Editing a nanobody against an archaeal plasmid stabilization protein

The target was a plasmid stabilization protein from Archaea, possibly a single domain of it: MGYKVQLHTDVSKYLAKLAKDAPKDAERCRDALRELGRDPFTSRSGVDISPWQGEEFDYRIRVGRHRFGYRVDKDEKTVLVDAGRLK

The starting nanobody, numbered sequentially along its chain, was: QVQLVESGGGSVQAGGSLRLSCAASGKTSSIKTMGWFRQAPGKEREGVAALIIILGYTYYADSVKGRFTVSLDNAKNTVYLQMNSLKPEDTALYYCAATTEDLLESLEPENYDYWGQGTQVTVSA

Predicted starting complex, target first:
């Protein structure tokens, strides 16, 4: 198994609101975040990962207009998704 | 503190169906993810399916996809596992589990805090 994907409450609320307002976008975001559990480091088809320039995250993943910042704890094999927003 | 009680297990012939129930009580508002696990004799406990409550999102082990469906009845604080097209290899003790974290795609037993006693499912050839 790969990495556990744990969502901050703010991200869960963001996705829950998106599921009501734009369900196809919510589905795409969930699918992309699920892919981080398989490999949180490598960009690939449908998984657009970049290093984060600041200190608050390790990476960001882009899903259409949506951005999610996350950290990777290799020792605990955990992806911590801490923030989501539109850009 | 959370208590989980499973029910609905039993014996059925291959190709049959069963519906398991998991009634949650106690501090149920703290529960964010619920899952189903199973353990066959001589094997390790394995994840079957889970549901993230706030999202209504469900995910499944590959071995049960298309045959099993997890669902939630908020009014009864009850999670169900509908098991269709049952096979002898589905024979196991089935456990309900819960945690206070939003876990996307985790079917690892060590990530769950609360456990039921288990309900036996036996599928005859």
């Amino acid at each position: 198994m790969g990495y556990k994907v744990q969502l901050h409450t703010d991200v869960s609320k963001y996705l829950a609101k998106l599921a009501k307002d734009a369900p196809k976008d919510a589905e795409r975001c969930r699918d992309a975040l699920r892919e981080l559990g398989r490999d949180p480091f490598t960009s690939r088809s449908g998984v657009d990962i970049s290093p984060w320039q600041g200190e608050e995250f390790d990476y960001r993943i882009r899903v259409g207009r949506h951005r999610f910042g996350y950290r990777v704890d290799k020792d605990e094999k955990t992806v911590l998704v801490d923030a989501g927003r539109l850009k | 503190q959370v208590q989980l009680v499973e029910s609905g297990g039993g014996s059925v012939q291959a190709g049959g169906s069963l519906r398991l129930s998991c009634a949650a009580s106690g501090k149920t508002s703290s529960i964010k993810t619920m899952g189903w696990f199973r353990q066959a004799p001589g094997k390790e406990r394995e994840g079957v399916a889970a549901l993230i409550i706030i999202l209504g999102y469900t995910y499944y082990a590959d071995s049960v996809k298309g045959r099993f469906t997890v669902s939630l009845d908020n009014a009864k604080n009850t999670v169900y596992l509908q098991m269709n097209s049952l096979k002898p290899e589905d024979t196991a003790l089935y456990y309900c589990a819960a945690t206070t974290e939003d876990l996307l795609e985790s079917l690892e037993p060590e990530n769950y805090d609360y456990w039921g006693q288990g309900t036996q499912v036996t599928v005859s050839a």

All structures and outcomes described here were computed predictions, and none was measured in an experiment.

The first step was Glu105Pro in the binder's CDR3, where the glutamate lay against Arg34 on a target helix. Predicted binding went down relative to the starting design, which remained the parent sequence. The variant could not be placed reliably, but proline removed both a negative charge near the arginine and some backbone freedom, and either could have mattered.

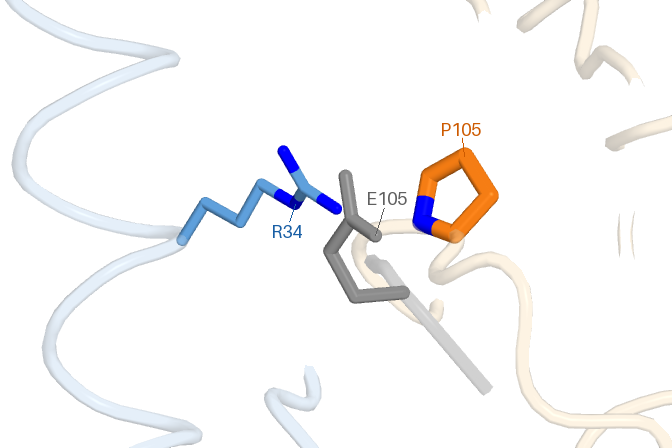
Glu105Pro beside target Arg34, with the old side chain gray, the new one orange and target residues blue. Here and below, any dashes link polar atoms that lie close in one sampled model; only those that persist from model to model count as bonds in the text.

Leu55Ser changed a CDR2 leucine that rested on the target's helical Leu15 and Ala16. In the modelled complex, the variant bound about as favorably as the parent sequence, and it was not kept. Serine still reached Ala16 but lost Leu15, suggesting that this hydrophobic contact contributed little.

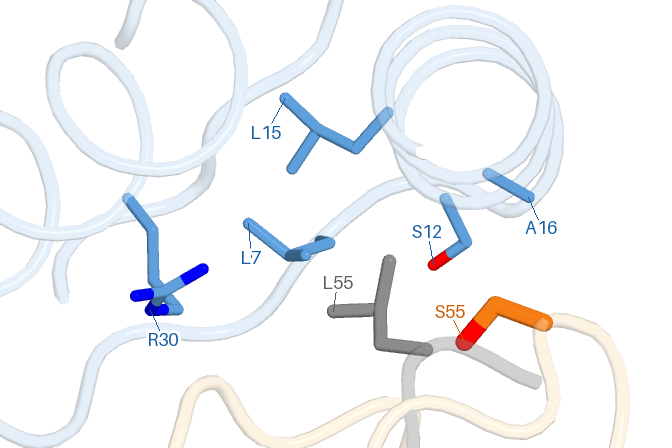
Leu55Ser with target Ser12, Leu15 and Ala16.

Leu104Val shortened a CDR3 residue that made a main-chain hydrogen bond with Val5, on a target strand, and nestled against both Val5 and the helical Leu33. The binder was predicted to hold on more loosely than the parent sequence. No dependable pose emerged; valine, branching close to the backbone, probably could not fill the space between strand and helix.

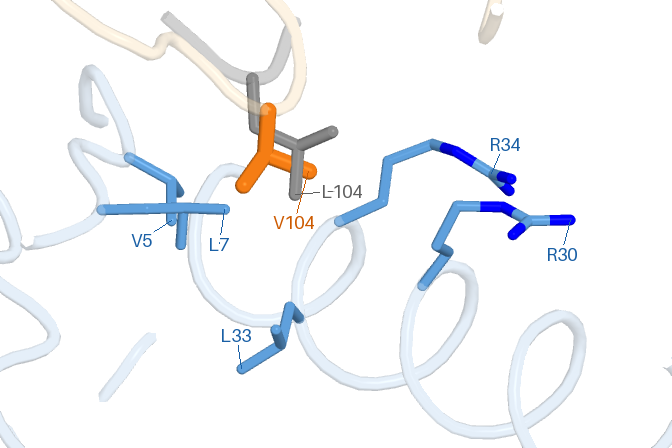
Leu104Val among target Val5, Leu7 and Leu33.

Leu104Thr replaced the same leucine against target Val5 and Leu33. Basically, it pushed predicted binding sharply downward. The geometry was uncertain, but threonine has roughly valine's shape with a hydroxyl in place of a methyl, so the larger loss suggested a penalty for polarity on top of poor fit.

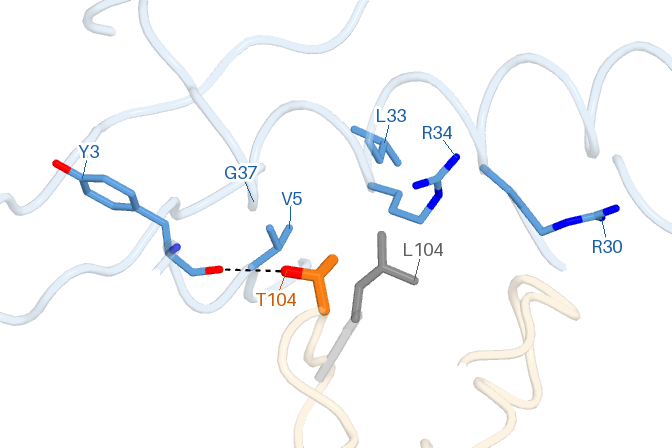
Leu104Thr with target Val5, Leu33 and Arg34.

Next came Asp102Asn + Glu105Leu. Binder Asp102 paired its backbone with target Leu7 and hydrogen-bonded to Ser12, while Glu105 leaned on target Arg34. I'd call the pair a predicted loser for binding. There was no trustworthy structure, and since each edit removed a negative charge from CDR3, either might have been responsible.

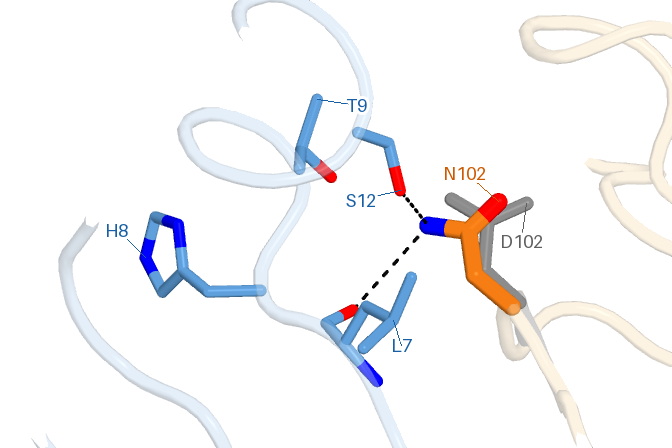
Asp102Asn near target Leu7, Thr9 and Ser12.

Tyr57Asp + Asn111Lys altered a CDR2 tyrosine that lay along target Arg30 and hydrogen-bonded to Arg34, and a CDR3 asparagine that touched target Lys4. Computed binding fell below that of the parent sequence. The binder's position was unresolved. Losing the aromatic surface and setting lysine beside lysine were both plausible costs, which this step could not separate.

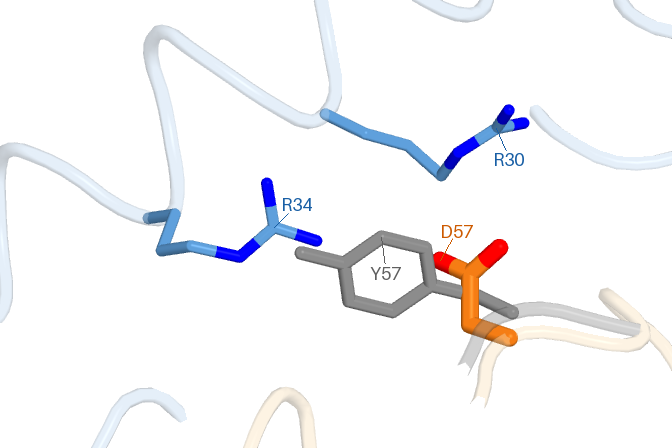
Tyr57Asp with target Arg30 and Arg34.

Asp102Tyr + Leu104Glu replaced both residues whose backbones paired with the target strand, at Leu7 and Val5 respectively. In the calculations, this variant bound less favorably than the parent sequence. It gave no reliable pose. A carboxylate in leucine's hydrophobic site seemed a likely liability, though the bulky tyrosine could also have interfered.

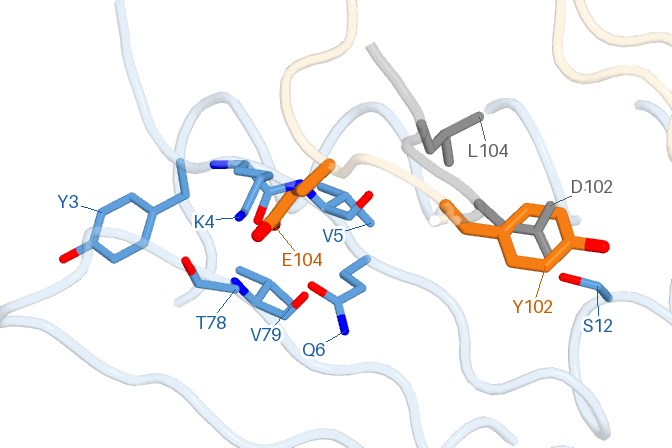
Asp102Tyr + Leu104Glu laid onto the parent sequence's pose, with target Lys4, Val5, Gln6 and Ser12.

Asp102Ser + Glu108Asp shortened the aspartate at target Leu7 and Ser12, along with a CDR3 glutamate that only grazed target Met1. The binder's expected grip was looser than that of the parent sequence. With the complex poorly defined, I suspected position 102 because it had more contact to lose, but it was never edited alone.

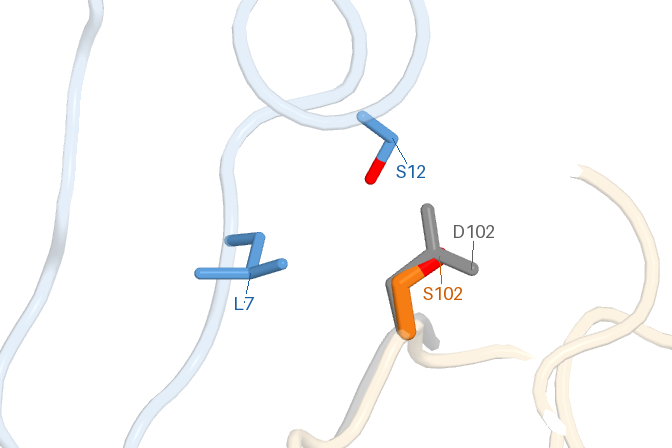
Asp102Ser beside target Leu7 and Ser12.

Ser106Asp changed a CDR3 serine that had no consistent contact with the target. It drove predicted binding strongly upward, and the variant became the parent sequence. The aspartate only brushed target Lys4, while binder Glu101 gained a hydrogen bond to target Gln6. Those modest changes hardly explained so large a gain; attraction to the lysine or a better organized loop may have contributed.

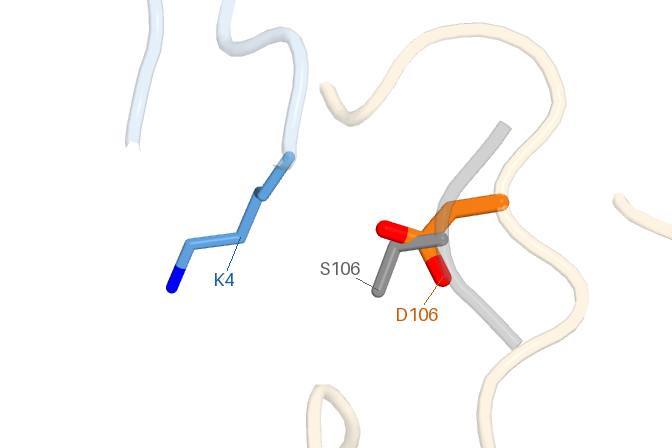
Ser106Asp near target Lys4.

Glu105Arg reversed the charge of a residue that, in the new parent sequence, both lay against target Arg34 and formed a salt bridge with it. I'd call this a heavy loser for predicted binding. No convincing pose was found, but exchanging an ion pair for two neighboring positive charges offered a ready explanation.

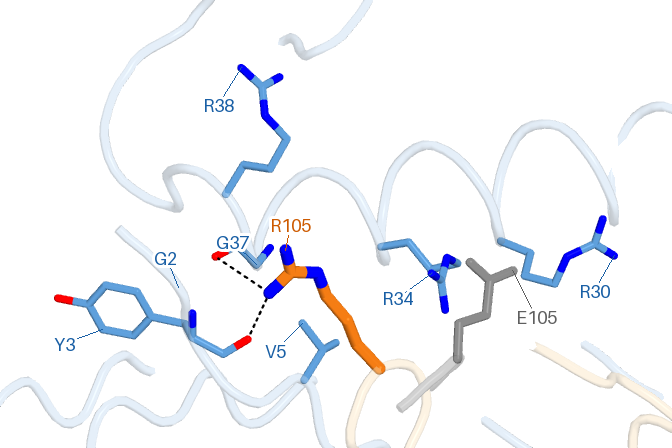
Glu105Arg with target Arg30, Arg34 and Arg38.

Glu101Gln + Glu105Arg combined that reversal at target Arg34 with an amide in place of the glutamate bonded to target Gln6. Modelled binding dropped far below that of the parent sequence. The binder again lacked a settled position, and glutamine evidently could not offset the likely repulsion between arginines.

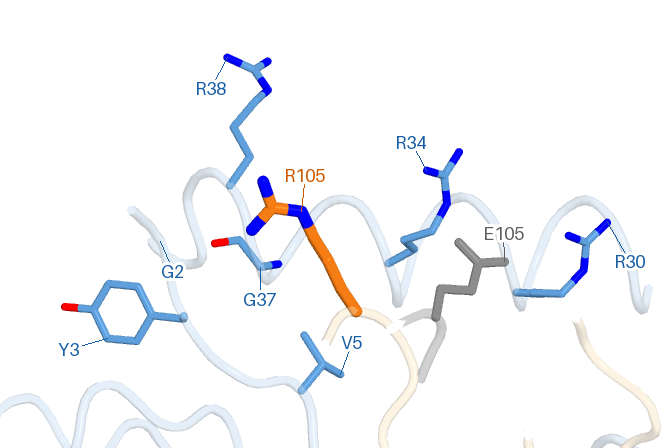
Glu105Arg, from the pair with Glu101Gln, near target Arg30, Arg34 and Arg38.

Tyr57Phe + Glu105Arg took the hydroxyl off the ring resting on target Arg30 and again replaced the partner of target Arg34. In simulation, the variant bound much less favorably than the parent sequence. Its contacts could not be assigned, but binder Arg105, common to these three large losses, was the likeliest cause.

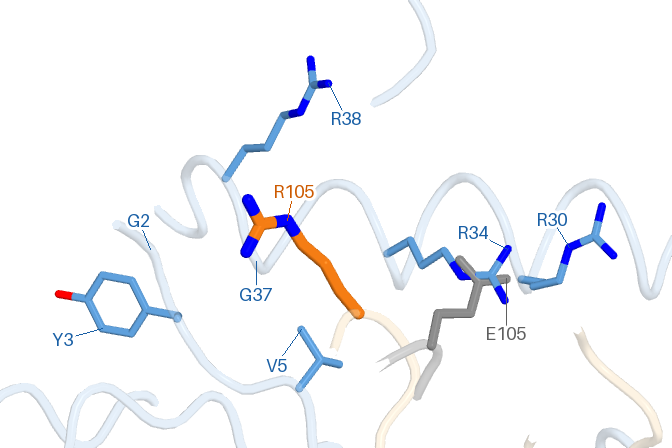
Glu105Arg, from the pair with Tyr57Phe, near target Arg30, Arg34 and Arg38.

Tyr57Phe + Glu101Gln then changed the residues facing target Arg30 and Gln6 while leaving Glu105 in place. The binder was predicted to hold on about as tightly as the parent sequence, which was retained. Phenylalanine still covered Arg30, and glutamine kept the hydrogen bond to Gln6. Target Arg30 also gained a backbone hydrogen bond with binder Thr58 and a salt bridge with binder Glu105. The hydroxyl at 57 and the charge at 101 thus seemed dispensable, at least together.

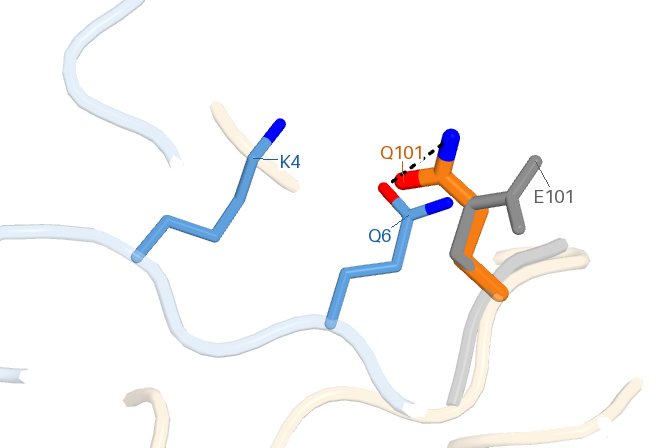
Glu101Gln with target Lys4 and Gln6.

Leu103Phe + Leu104Met changed adjacent CDR3 leucines, the first lying over target Lys4 and Gln6, the second against Val5 and Leu33. Basically, the pair sent computed binding steeply downward. Without a credible pose, I could only infer that hydrophobicity was not enough, and that shape mattered at one or both positions.

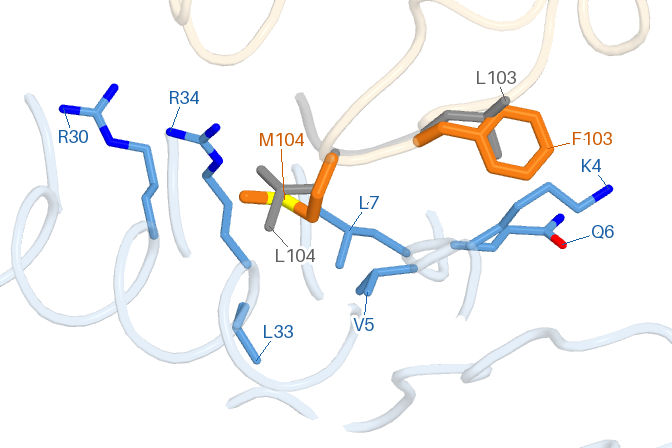
Leu103Phe + Leu104Met with target Lys4, Val5, Gln6 and Leu33.

Lys32Arg replaced the CDR1 lysine that hydrogen-bonded to Thr9 on a target helix. I'd call it a winner for predicted binding, and it joined Ser106Asp in the parent sequence. Arginine bonded to the same threonine, so the contacts did not explain the gain, although its longer reach may have allowed better geometry.

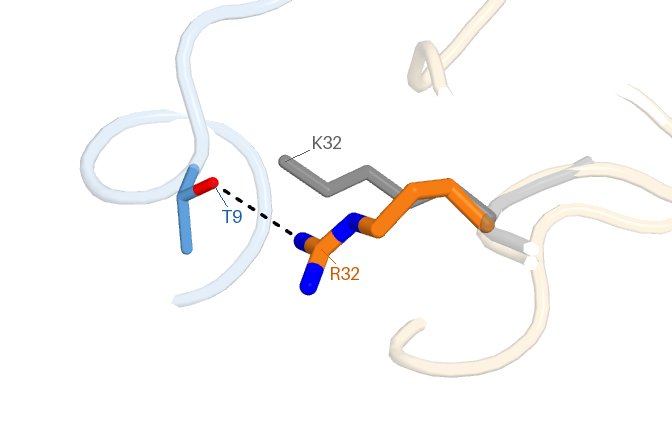
Lys32Arg beside target Thr9.

Glu105Tyr put a neutral aromatic residue in place of the glutamate bridged to target Arg34. Predicted binding went far down against the parent sequence. Tyrosine lay against Arg34 but could not form the salt bridge. Binder Arg32 also lost its hydrogen bond to target Thr9, and binder Asp102 its packing against target Leu7. Surface contact at 105 apparently could not substitute for charge.

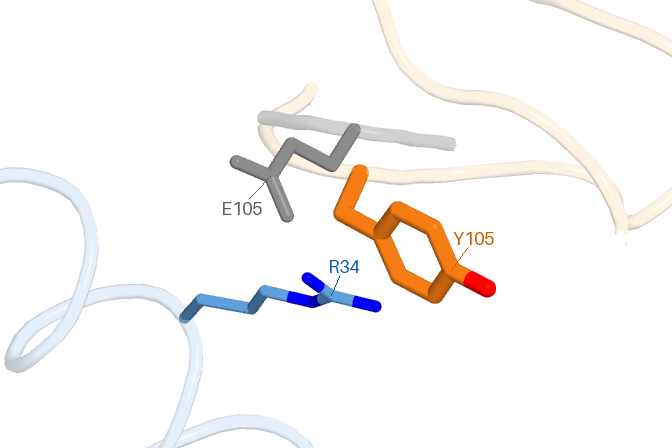
Glu105Tyr beside target Arg34.

Ile52Leu + Glu101Gln changed a CDR2 residue at the edge of contact with target Leu7, together with the glutamate bonded to target Gln6. In the modelled complex, the variant bound more favorably than the parent sequence, and both edits were carried forward. Leu52 remained peripheral, whereas Gln101 hydrogen-bonded to target Lys4 as well as Gln6. Binder Ile54 now met target Ser12 and binder Thr58 gained a backbone hydrogen bond to target Arg30, though binder Arg32 let go of Thr9. An amide's ability to both donate and accept hydrogen bonds may have helped, but Glu101Gln had been neutral alongside Tyr57Phe, and neither edit could be credited alone.

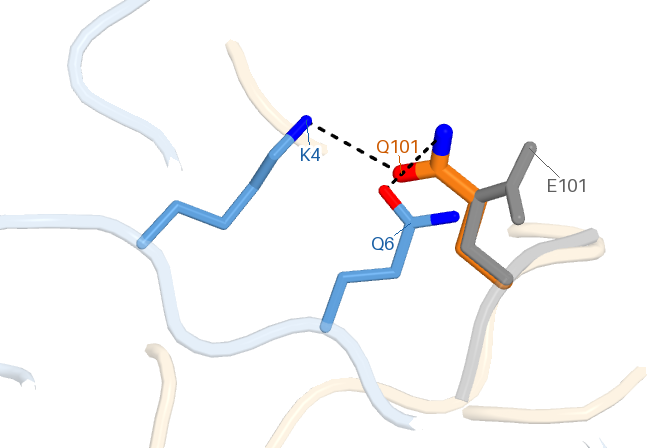
Glu101Gln, from the pair with Ile52Leu, with target Lys4 and Gln6.

Glu105Asp + Asp106Gly shortened the glutamate that now bridged target Arg30 and Arg34, and removed the acid near target Lys4. The binder was expected to hold on far more loosely than the parent sequence. Asp105 only skimmed target Val5 and Arg34, and Gly106 made no lasting contact. Binder Leu104 picked up packing against target Leu7 and Arg34, but binder Thr58 and Gln101 lost their hydrogen bonds to Arg30 and Gln6. Aspartate was probably too short for the salt bridges, although giving up Asp106 could also have accounted for much of the loss.

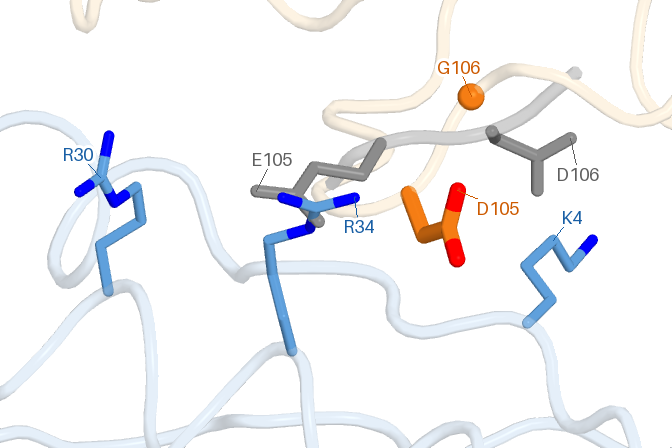
Glu105Asp + Asp106Gly with target Lys4, Arg30 and Arg34.

Leu103Phe, on its own, enlarged the leucine spanning target Lys4 and Gln6. It pushed predicted binding a long way downward and was dropped. The ring touched Gln6 but no longer Lys4, and binder Gln101 also lost its hydrogen bond to that lysine, suggesting that a rigid aromatic fitted this face of the strand poorly. This edit might therefore have explained the earlier loss with Leu104Met, leaving methionine's own effect unknown.

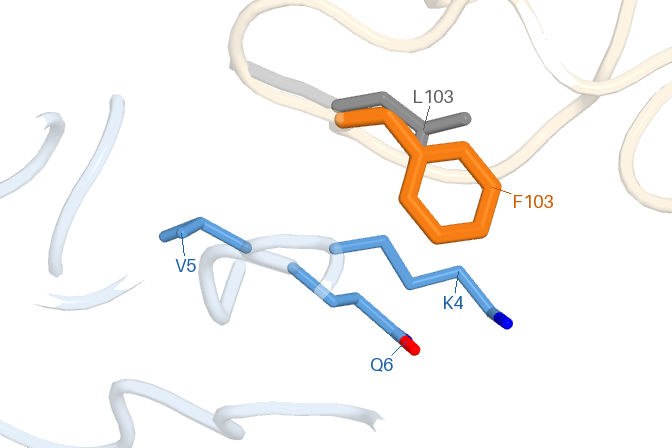
Leu103Phe with target Lys4, Val5 and Gln6.

The best design overall carried Lys32Arg + Ile52Leu + Glu101Gln + Ser106Asp. It had a confidently modelled interface and was predicted to bind far better than the starting nanobody.

Its sequence was: QVQLVESGGGSVQAGGSLRLSCAASGKTSSIRTMGWFRQAPGKEREGVAALLIILGYTYYADSVKGRFTVSLDNAKNTVYLQMNSLKPEDTALYYCAATTQDLLEDLEPENYDYWGQGTQVTVSA

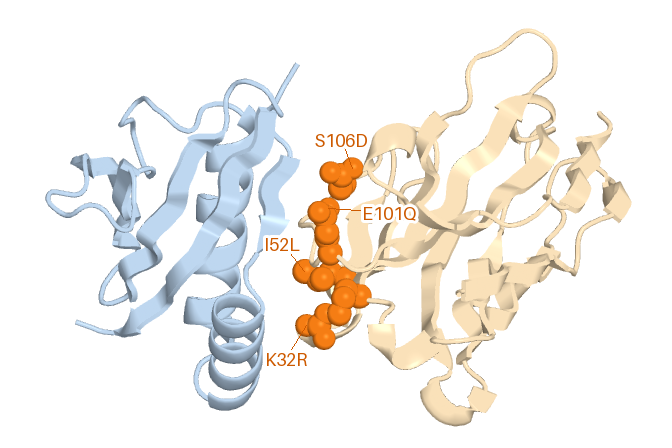
The whole final complex, with the target pale blue, the binder pale orange and the side chains that differ from the start as orange spheres.

For this target, the predictions favored a CDR3 running along the strand from Lys4 to Leu7, held by backbone hydrogen bonds from binder Asp102 and Leu104. They favored leucine at 103 over target Lys4 and Gln6, leucine at 104 against target Val5 and Leu33, and a hydrogen-bonding side chain at 101. Acidic residues suited the nearby positive charges, with Glu105 reaching target Arg30 and Arg34, and Asp106 lying near target Lys4. Aspartate at 102, bonded to target Ser12, looked worth keeping, though only paired edits tested it.

Outside CDR3, the predictions preferred arginine at 32, even though its bond to target Thr9 did not persist. CDR2 covered the target helices, with Ile54 on Ser12 and Lys13, a ring at 57 and the Thr58 hydrogen bond at Arg30, and either leucine or serine tolerated at 55. The predictions argued against proline, arginine or tyrosine at 105, short branched or polar residues at 104, and phenylalanine at 103.